# Side-chain swaps in a nanobody against a DUF306 protein

The target was a DUF306 domain-containing protein from Flavobacteriales, and the binder was a 121-residue nanobody.

Target sequence: MKKLITLWLCIACISVWGQSDESDQLDYGFNGIWNSGNVSLDSLHTCLEVKNGTLASFKMILMLNNGAKVLQFNEAGKCFSDKALEALKTCSEGTQVMFSEVMQVQDNGGRSKVKGKSYIVVQ

Starting design: QVQLVESGGGLVQAGGSLRLSCTASGYTGSFSIMAWYRQAPGKERELVAAITSDRFTVYADSVKGRFTISRDNTKNTVSLQMDSLKPEDTAVYYCNAIRFDPDTGEAYHFWGQGTQVTVSS

Predicted starting complex, target first:
Amino acid sequence: MKKLITLWLCIACISVWGQSDESDQLDYGFNGIWNSGNVSLDSLHTCLEVKNGTLASFKMILMLNNGAKVLQFNEAGKCFSDKALEALKTCSEGTQVMFSEVMQVQDNGGRSKVKGKSYIVVQ
Amino acid sequence: QVQLVESGGGLVQAGGSLRLSCTASGYTGSFSIMAWYRQAPGKERELVAAITSDRFTVYADSVKGRFTISRDNTKNTVSLQMDSLKPEDTAVYYCNAIRFDPDTGEAYHFWGQGTQVTVSS
Repeated sequence: MKKLITLWLCIACISVWGQSDESDQLDYGFNGIWNSGNVSLDSLHTCLEVKNGTLASFKMILMLNNGAKVLQFNEAGKCFSDKALEALKTCSEGTQVMFSEVMQVQDNGGRSKVKGKSYIVVQ
Repeated sequence: QVQLVESGGGLVQAGGSLRLSCTASGYTGSFSIMAWYRQAPGKERELVAAITSDRFTVYADSVKGRFTISRDNTKNTVSLQMDSLKPEDTAVYYCNAIRFDPDTGEAYHFWGQGTQVTVSS
């Protein structure tokens, strides 16, 4: 009796907020760092780290020289192009790296947006 | 040919609010990034906030939770809502718009003339 009522309430809660918040979303990391914040590029990874899904594409924006020089890269899949990797190798401390238009592949073959992240390069 | 015109600056008491607006003319395409920078006398120009065409936003730490950037892509307009203003926010505020070379990925920057914001104690 009590277990069936609890299950009913859990279904209703899921319906109000949709499917579970955290487990439905792809998450990704940049150079081993999963949350927006400081990142070291000493050992540059060639791809974003990805879990809970498949990354279809992403945009990377480098804001160099306190925003005076800005580069943009549109990437397919989860891995950086050679141009993007070359640009990342030249980043100095304080460079802001932004990920936007991050798209995941859905189970039905469509695409949906994942939240963007931003990082600041540190030594 | 591209011109950015800022409006909404002025004098306000600490704790007050202002809304800056900037409209780009002379370009019919979409800018990849629109931004607000500020420069106080004797200081370097600093990024205040930036917004991408898909509306991902970035803020300087000193303004997070107080300032809100937004854009209207159909009008090429970017706005900055500035709440809980402090005397330290006193500066000339510059609108910036960026489009990218599709081959090289390098930016073409366009700047407004600036609008003065003065916050009195």

The starting design sat against the target's strands and nearby loops. Its CDR3 loop gathered around the target's Val70, Leu71 and Gln72, while CDR2 covered Met98 and reached Glu101 and Lys113. Between them, the binder's Ile33 met the target's Ile61, and framework residues Leu47 and Tyr37 met its Met63 and Gly67.

All structures and binding changes here are computer predictions, not measurements. Each swap was made in the template, meaning the best design up to that point. Residues are numbered sequentially along each chain, without an antibody numbering scheme.

Trial 1. S32D, in CDR1, made the modelled interaction stronger. Serine had only grazed the target's Gln72, whereas aspartate grazed its Lys59, and the binder's Phe100 gained contact with the target's Ile61. A negative charge near a lysine plausibly helped, though the contact was faint. Asp32 entered the template.

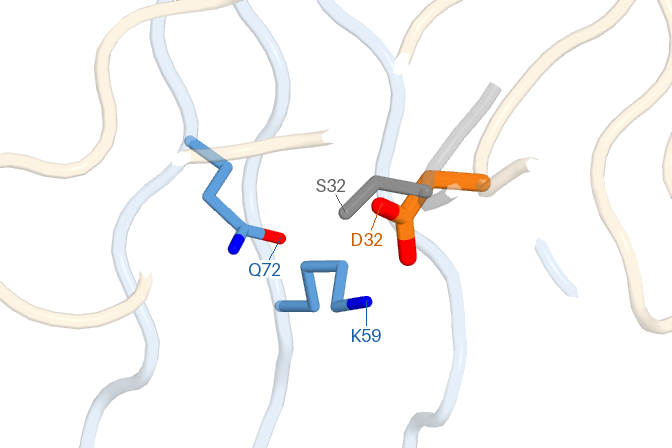
S32D beside the target's Lys59 and Gln72, with the old side chain gray, the new one orange and target residues blue. Dashes in these pictures mark polar contacts in a single prediction; only those that persist from model to model count as bonds in the text.

Trial 2. F100Y, in CDR3, left the design far less likely to bind, by the model. Phenylalanine had nestled against the target's Ile61, Val70, Leu71 and Gln72, but with tyrosine the binder could not be placed reliably. The added hydroxyl may have lacked room or a partner on this largely greasy patch.

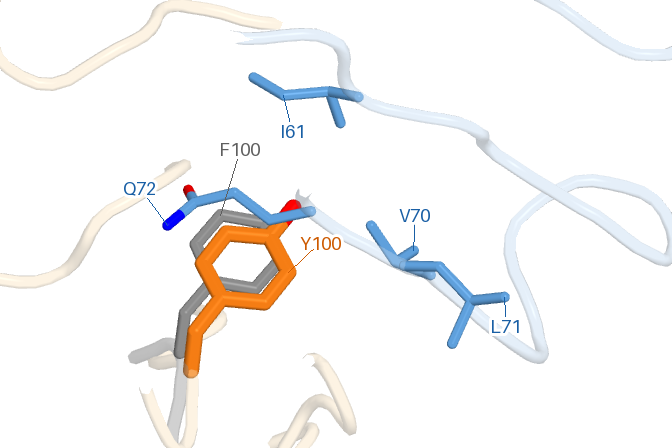
F100Y with the target's Ile61, Val70, Leu71 and Gln72.

Trial 3. With I98F, also in CDR3, the modelled interaction got weaker. Isoleucine had rested on the target's Val70, and phenylalanine reached both Val70 and Met63. The extra contact brought no benefit, perhaps because a rigid ring fitted awkwardly here.

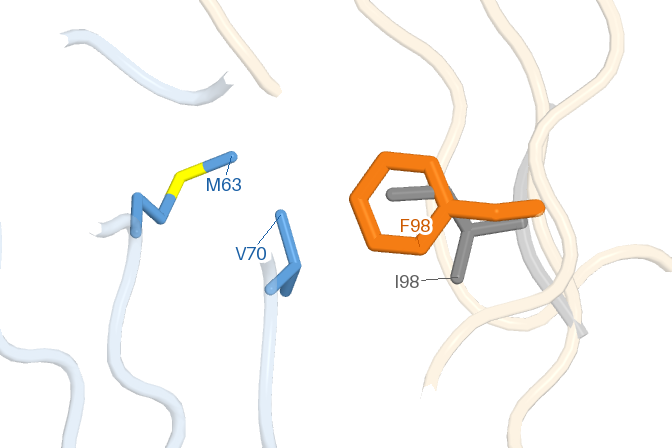
I98F near the target's Met63 and Val70.

Trial 4. F56W, in CDR2, was computed to be unfavorable. Phenylalanine had lain across the target's Met98, Gly116, Lys117 and Ser118, while tryptophan met only Lys115 and Gly116. The binder's Leu47 gained a backbone hydrogen bond to the target's Asn66, and its Thr52 reached Met98. However, CDR3 lost its contacts with Leu71 and a backbone bond to Val70, suggesting that the larger ring shifted the binder.

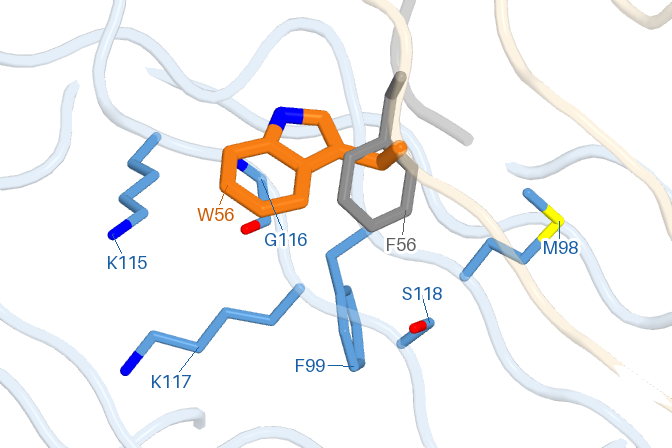
F56W with the target's Met98 and Lys115 through Ser118.

Trial 5. F100E, in CDR3, made the modelled interaction much weaker. The ring's contacts around the target's Ile61 and Val70 gave way to a complex with no dependable arrangement. Burying a charge against hydrophobic side chains is costly, and together with the tyrosine result this suggested a need for a nonpolar group.

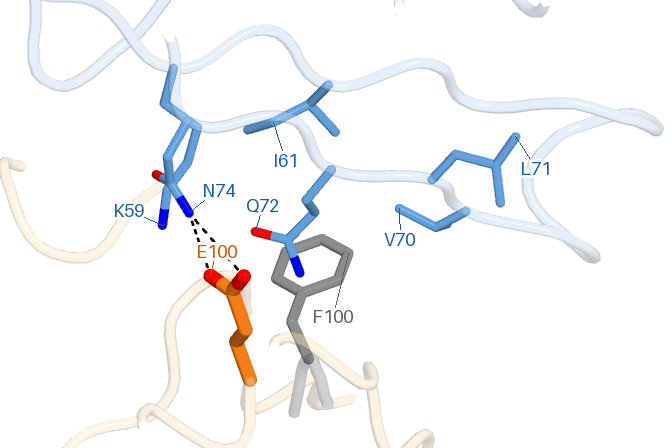
F100E among the target's Ile61, Val70, Leu71 and Gln72.

Trial 6. After F56T, in CDR2, the design was far more likely to bind, by the model. Threonine kept the ring's contacts with the target's Met98 and Lys117 and added a hydrogen bond to the backbone of Phe99. The binder's Thr52 reached Met98 and Ser100, and its Leu47 bonded to Asn66. These gains came despite the loss of the binder's Asp54 salt bridge to Lys113 and its CDR3 links from Gly105 to Gln72 and Glu106 to Leu71. A short side chain able to bond to the backbone probably let CDR2 settle better. Thr56 was carried forward.

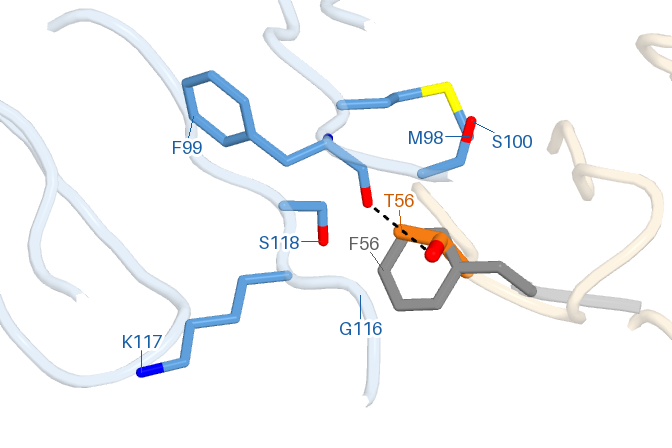
F56T with the target's Met98, Phe99, Ser100 and Lys117.

Trial 7. Lengthening a CDR2 acid with D54E weakened the modelled interaction. Aspartate had touched the target's Ser100 and Lys113 and hydrogen-bonded to the backbone of Glu101, despite their like charges. Glutamate kept that bond and formed a salt bridge with Lys113, but the binder's Thr56 lost both Met98 and its bond to Phe99, and Thr52 lost Ser100. The extra length seemingly disturbed the neighbors.

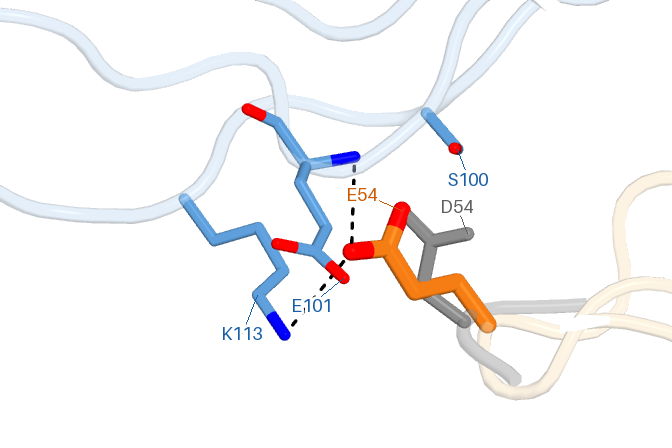
D54E beside the target's Ser100, Glu101 and Lys113.

Trial 8. Y59I, in CDR2, left predicted binding about the same. Tyrosine had bonded to the target's Gln96 through its backbone, whereas isoleucine only brushed Gln96 and Ile120. The binder's Ala50 picked up the target's Met63, which may have offset the lost bond. Tyr59 stayed.

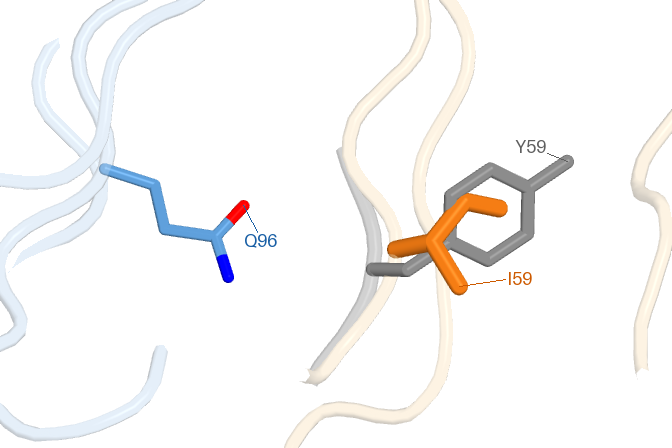
Y59I near the target's Gln96.

Trial 9. The computed effect of I51M, in CDR2, was neutral. Isoleucine had skimmed the target's Met98, and methionine made no lasting contact, so this position apparently contributed little directly. The binder's Gly105 regained its backbone bond to the target's Gln72, without a clear benefit.

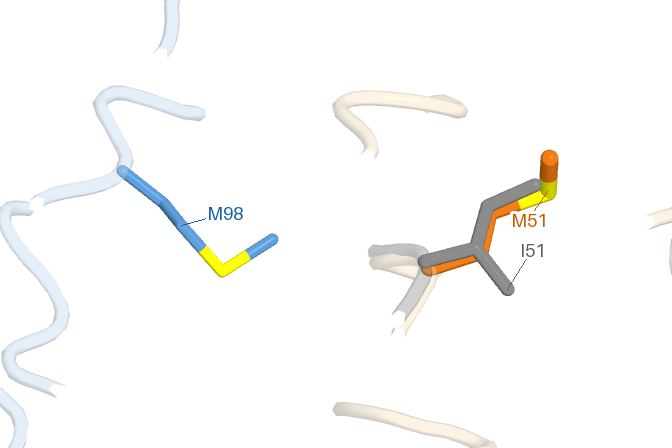
I51M near the target's Met98.

Trial 10. I98R, in CDR3, made little difference to the modelled interaction. Arginine leaned on the target's Val70 as isoleucine had, and the binder's Ile33 gained the target's Met63 and Met98. Arginine's flexible hydrocarbon stem may have stood in for isoleucine more easily than the earlier ring did. The template kept Ile98.

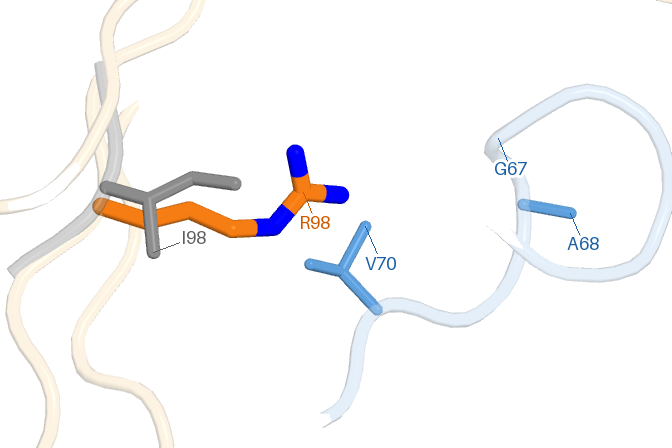
I98R with the target's Gly67, Ala68 and Val70.

Trial 11. T56Q, in CDR2, made the design less likely to bind, by the model. Glutamine retained the target's Met98 and Lys117, added Gly116 and hydrogen-bonded to Ser118, but it gave up threonine's bond to the Phe99 backbone. Polarity alone therefore seemed insufficient. Like the two aromatic rings, glutamine was probably too large for the best fit.

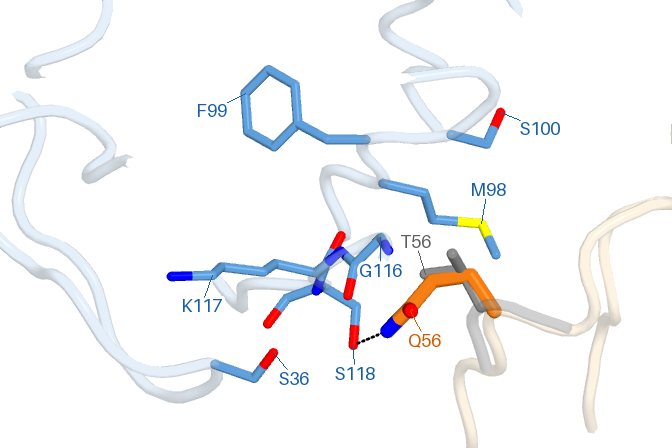
T56Q with the target's Met98, Phe99 and Gly116 through Ser118.

Trial 12. Predicted binding held steady with T57N, in CDR2. Both residues hydrogen-bonded to the target's Ser118 through their own backbone, which likely explains why the side chain mattered little. Thr57 remained.

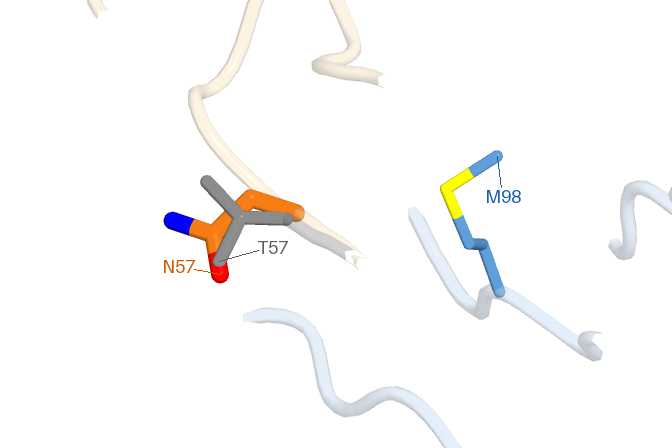
T57N near the target's Met98.

Trial 13. D54F, in CDR2, was computed to be unfavorable. Phenylalanine lay against the target's Glu101 and Lys113, but lost aspartate's contact with Ser100 and its bond to the Glu101 backbone. Neither removing the like-charge pairing nor a new bond from the binder's Thr52 to Ser100 compensated. A ring was probably a poor match for this polar spot.

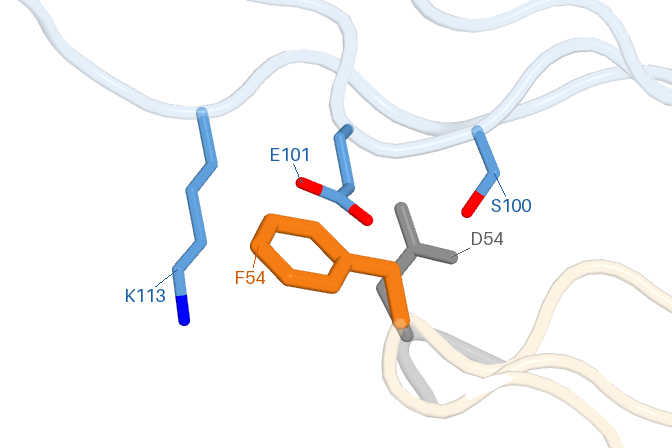
D54F beside the target's Ser100, Glu101 and Lys113.

Trial 14. The modelled interaction became much weaker with D54N, in CDR2. Asparagine kept only the contact with the target's Ser100, losing Lys113 and the Glu101 backbone bond. Taken with the glutamate result, this suggested that aspartate's charge and short reach both mattered. The contacts do not explain why so modest a change cost more than phenylalanine.

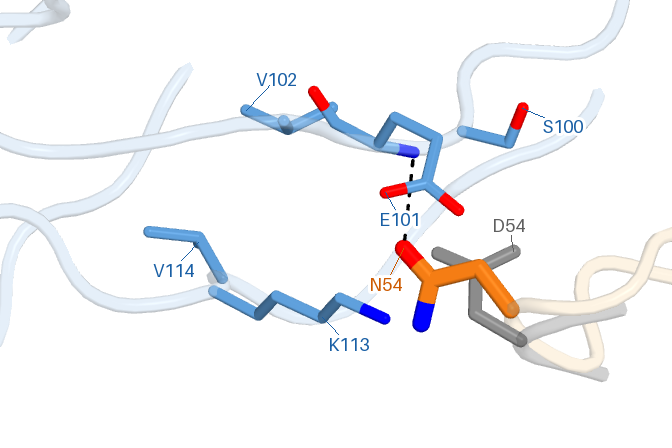
D54N with the target's Ser100, Glu101 and Lys113.

Trial 15. V58A, in CDR2, was computed to be favorable. Alanine touched the target's Gln96 and Met98, just as valine had. Nearby, the binder's Ala50 gained the target's Met63 and Met98, while Thr52 let go of Met98. Trimming the side chain may have allowed a closer seat against the methionines. Ala58 joined the template.

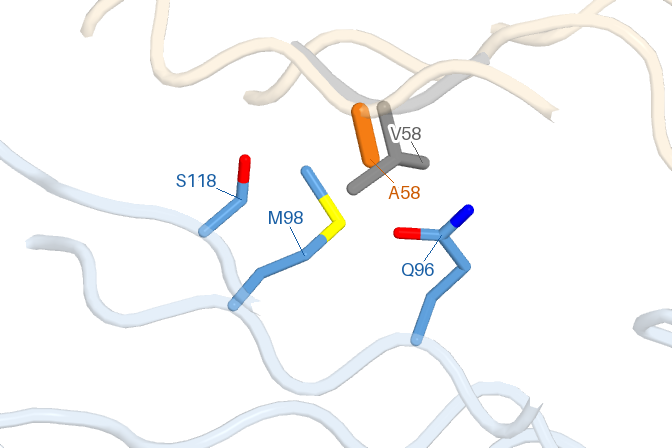
V58A with the target's Gln96, Met98 and Ser118.

Trial 16. With I33L, in CDR1, the design was about as likely to bind as before, by the model. Leucine kept isoleucine's contact with the target's Ile61 and added Met63 and Met98. Either hydrophobic shape seemed adequate, and Ile33 was retained.

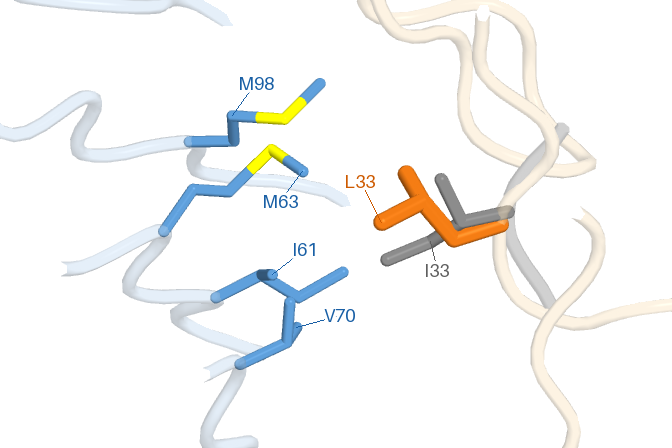
I33L among the target's Ile61, Met63, Val70 and Met98.

Trial 17. S53A, in CDR2, left the modelled interaction essentially unchanged. Serine had made glancing contact with the target's Glu101, and alanine had no consistent partner. The hydroxyl was apparently dispensable, and the template stayed as it was.

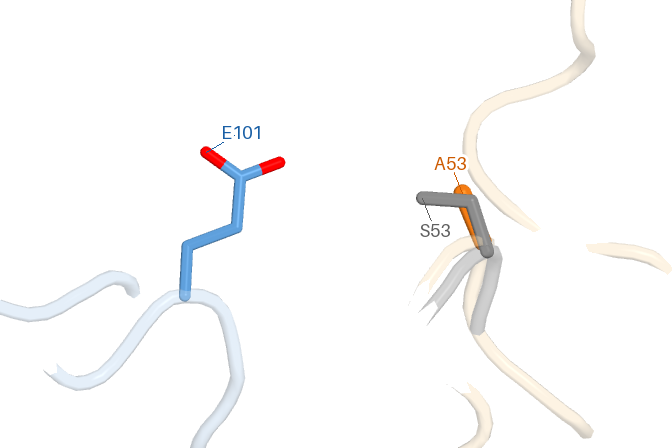
S53A near the target's Glu101.

The best design overall came from trial 15 and combined S32D, F56T and V58A. Its predicted interaction was far stronger than the starting design's, with a confidently modelled interface in which the binder's Asp32 formed a salt bridge to the target's Lys59.

Final design: QVQLVESGGGLVQAGGSLRLSCTASGYTGSFDIMAWYRQAPGKERELVAAITSDRTTAYADSVKGRFTISRDNTKNTVSLQMDSLKPEDTAVYYCNAIRFDPDTGEAYHFWGQGTQVTVSS

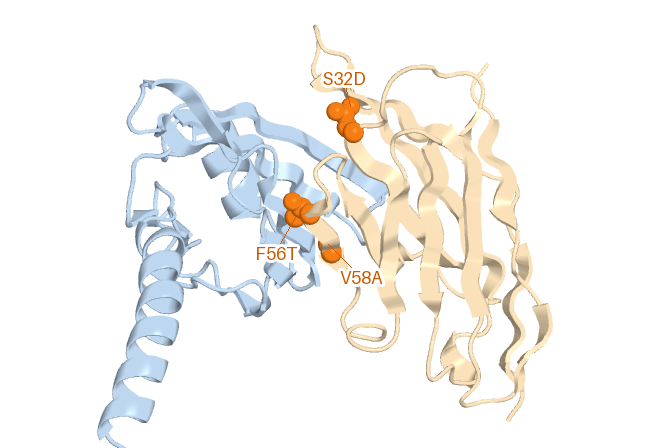
The whole final complex, with the target pale blue, the binder pale orange and side chains that differ from the start as orange spheres.

For this target, the predictions favored a nonpolar ring in CDR3 and compact side chains in CDR2. The binder's Phe100 belonged by the target's Val70 and Gln72, with isoleucine or arginine at 98 beside Val70 and an aliphatic residue at 33 against Ile61. In CDR2, they favored threonine at 56 for the target's Phe99 backbone, alanine at 58 over Met98, and aspartate at 54 for the Glu101 backbone. An aspartate at 32 suited the target's Lys59, while binder positions 51, 53, 57 and 59 tolerated the one swap each received.

The changes to avoid, by the model, were tyrosine or glutamate at 100, phenylalanine at 98, larger side chains at 56, and any of the tested replacements for Asp54. Touching more of the target was no guarantee of stronger predicted binding, and two of the three retained swaps made a side chain smaller.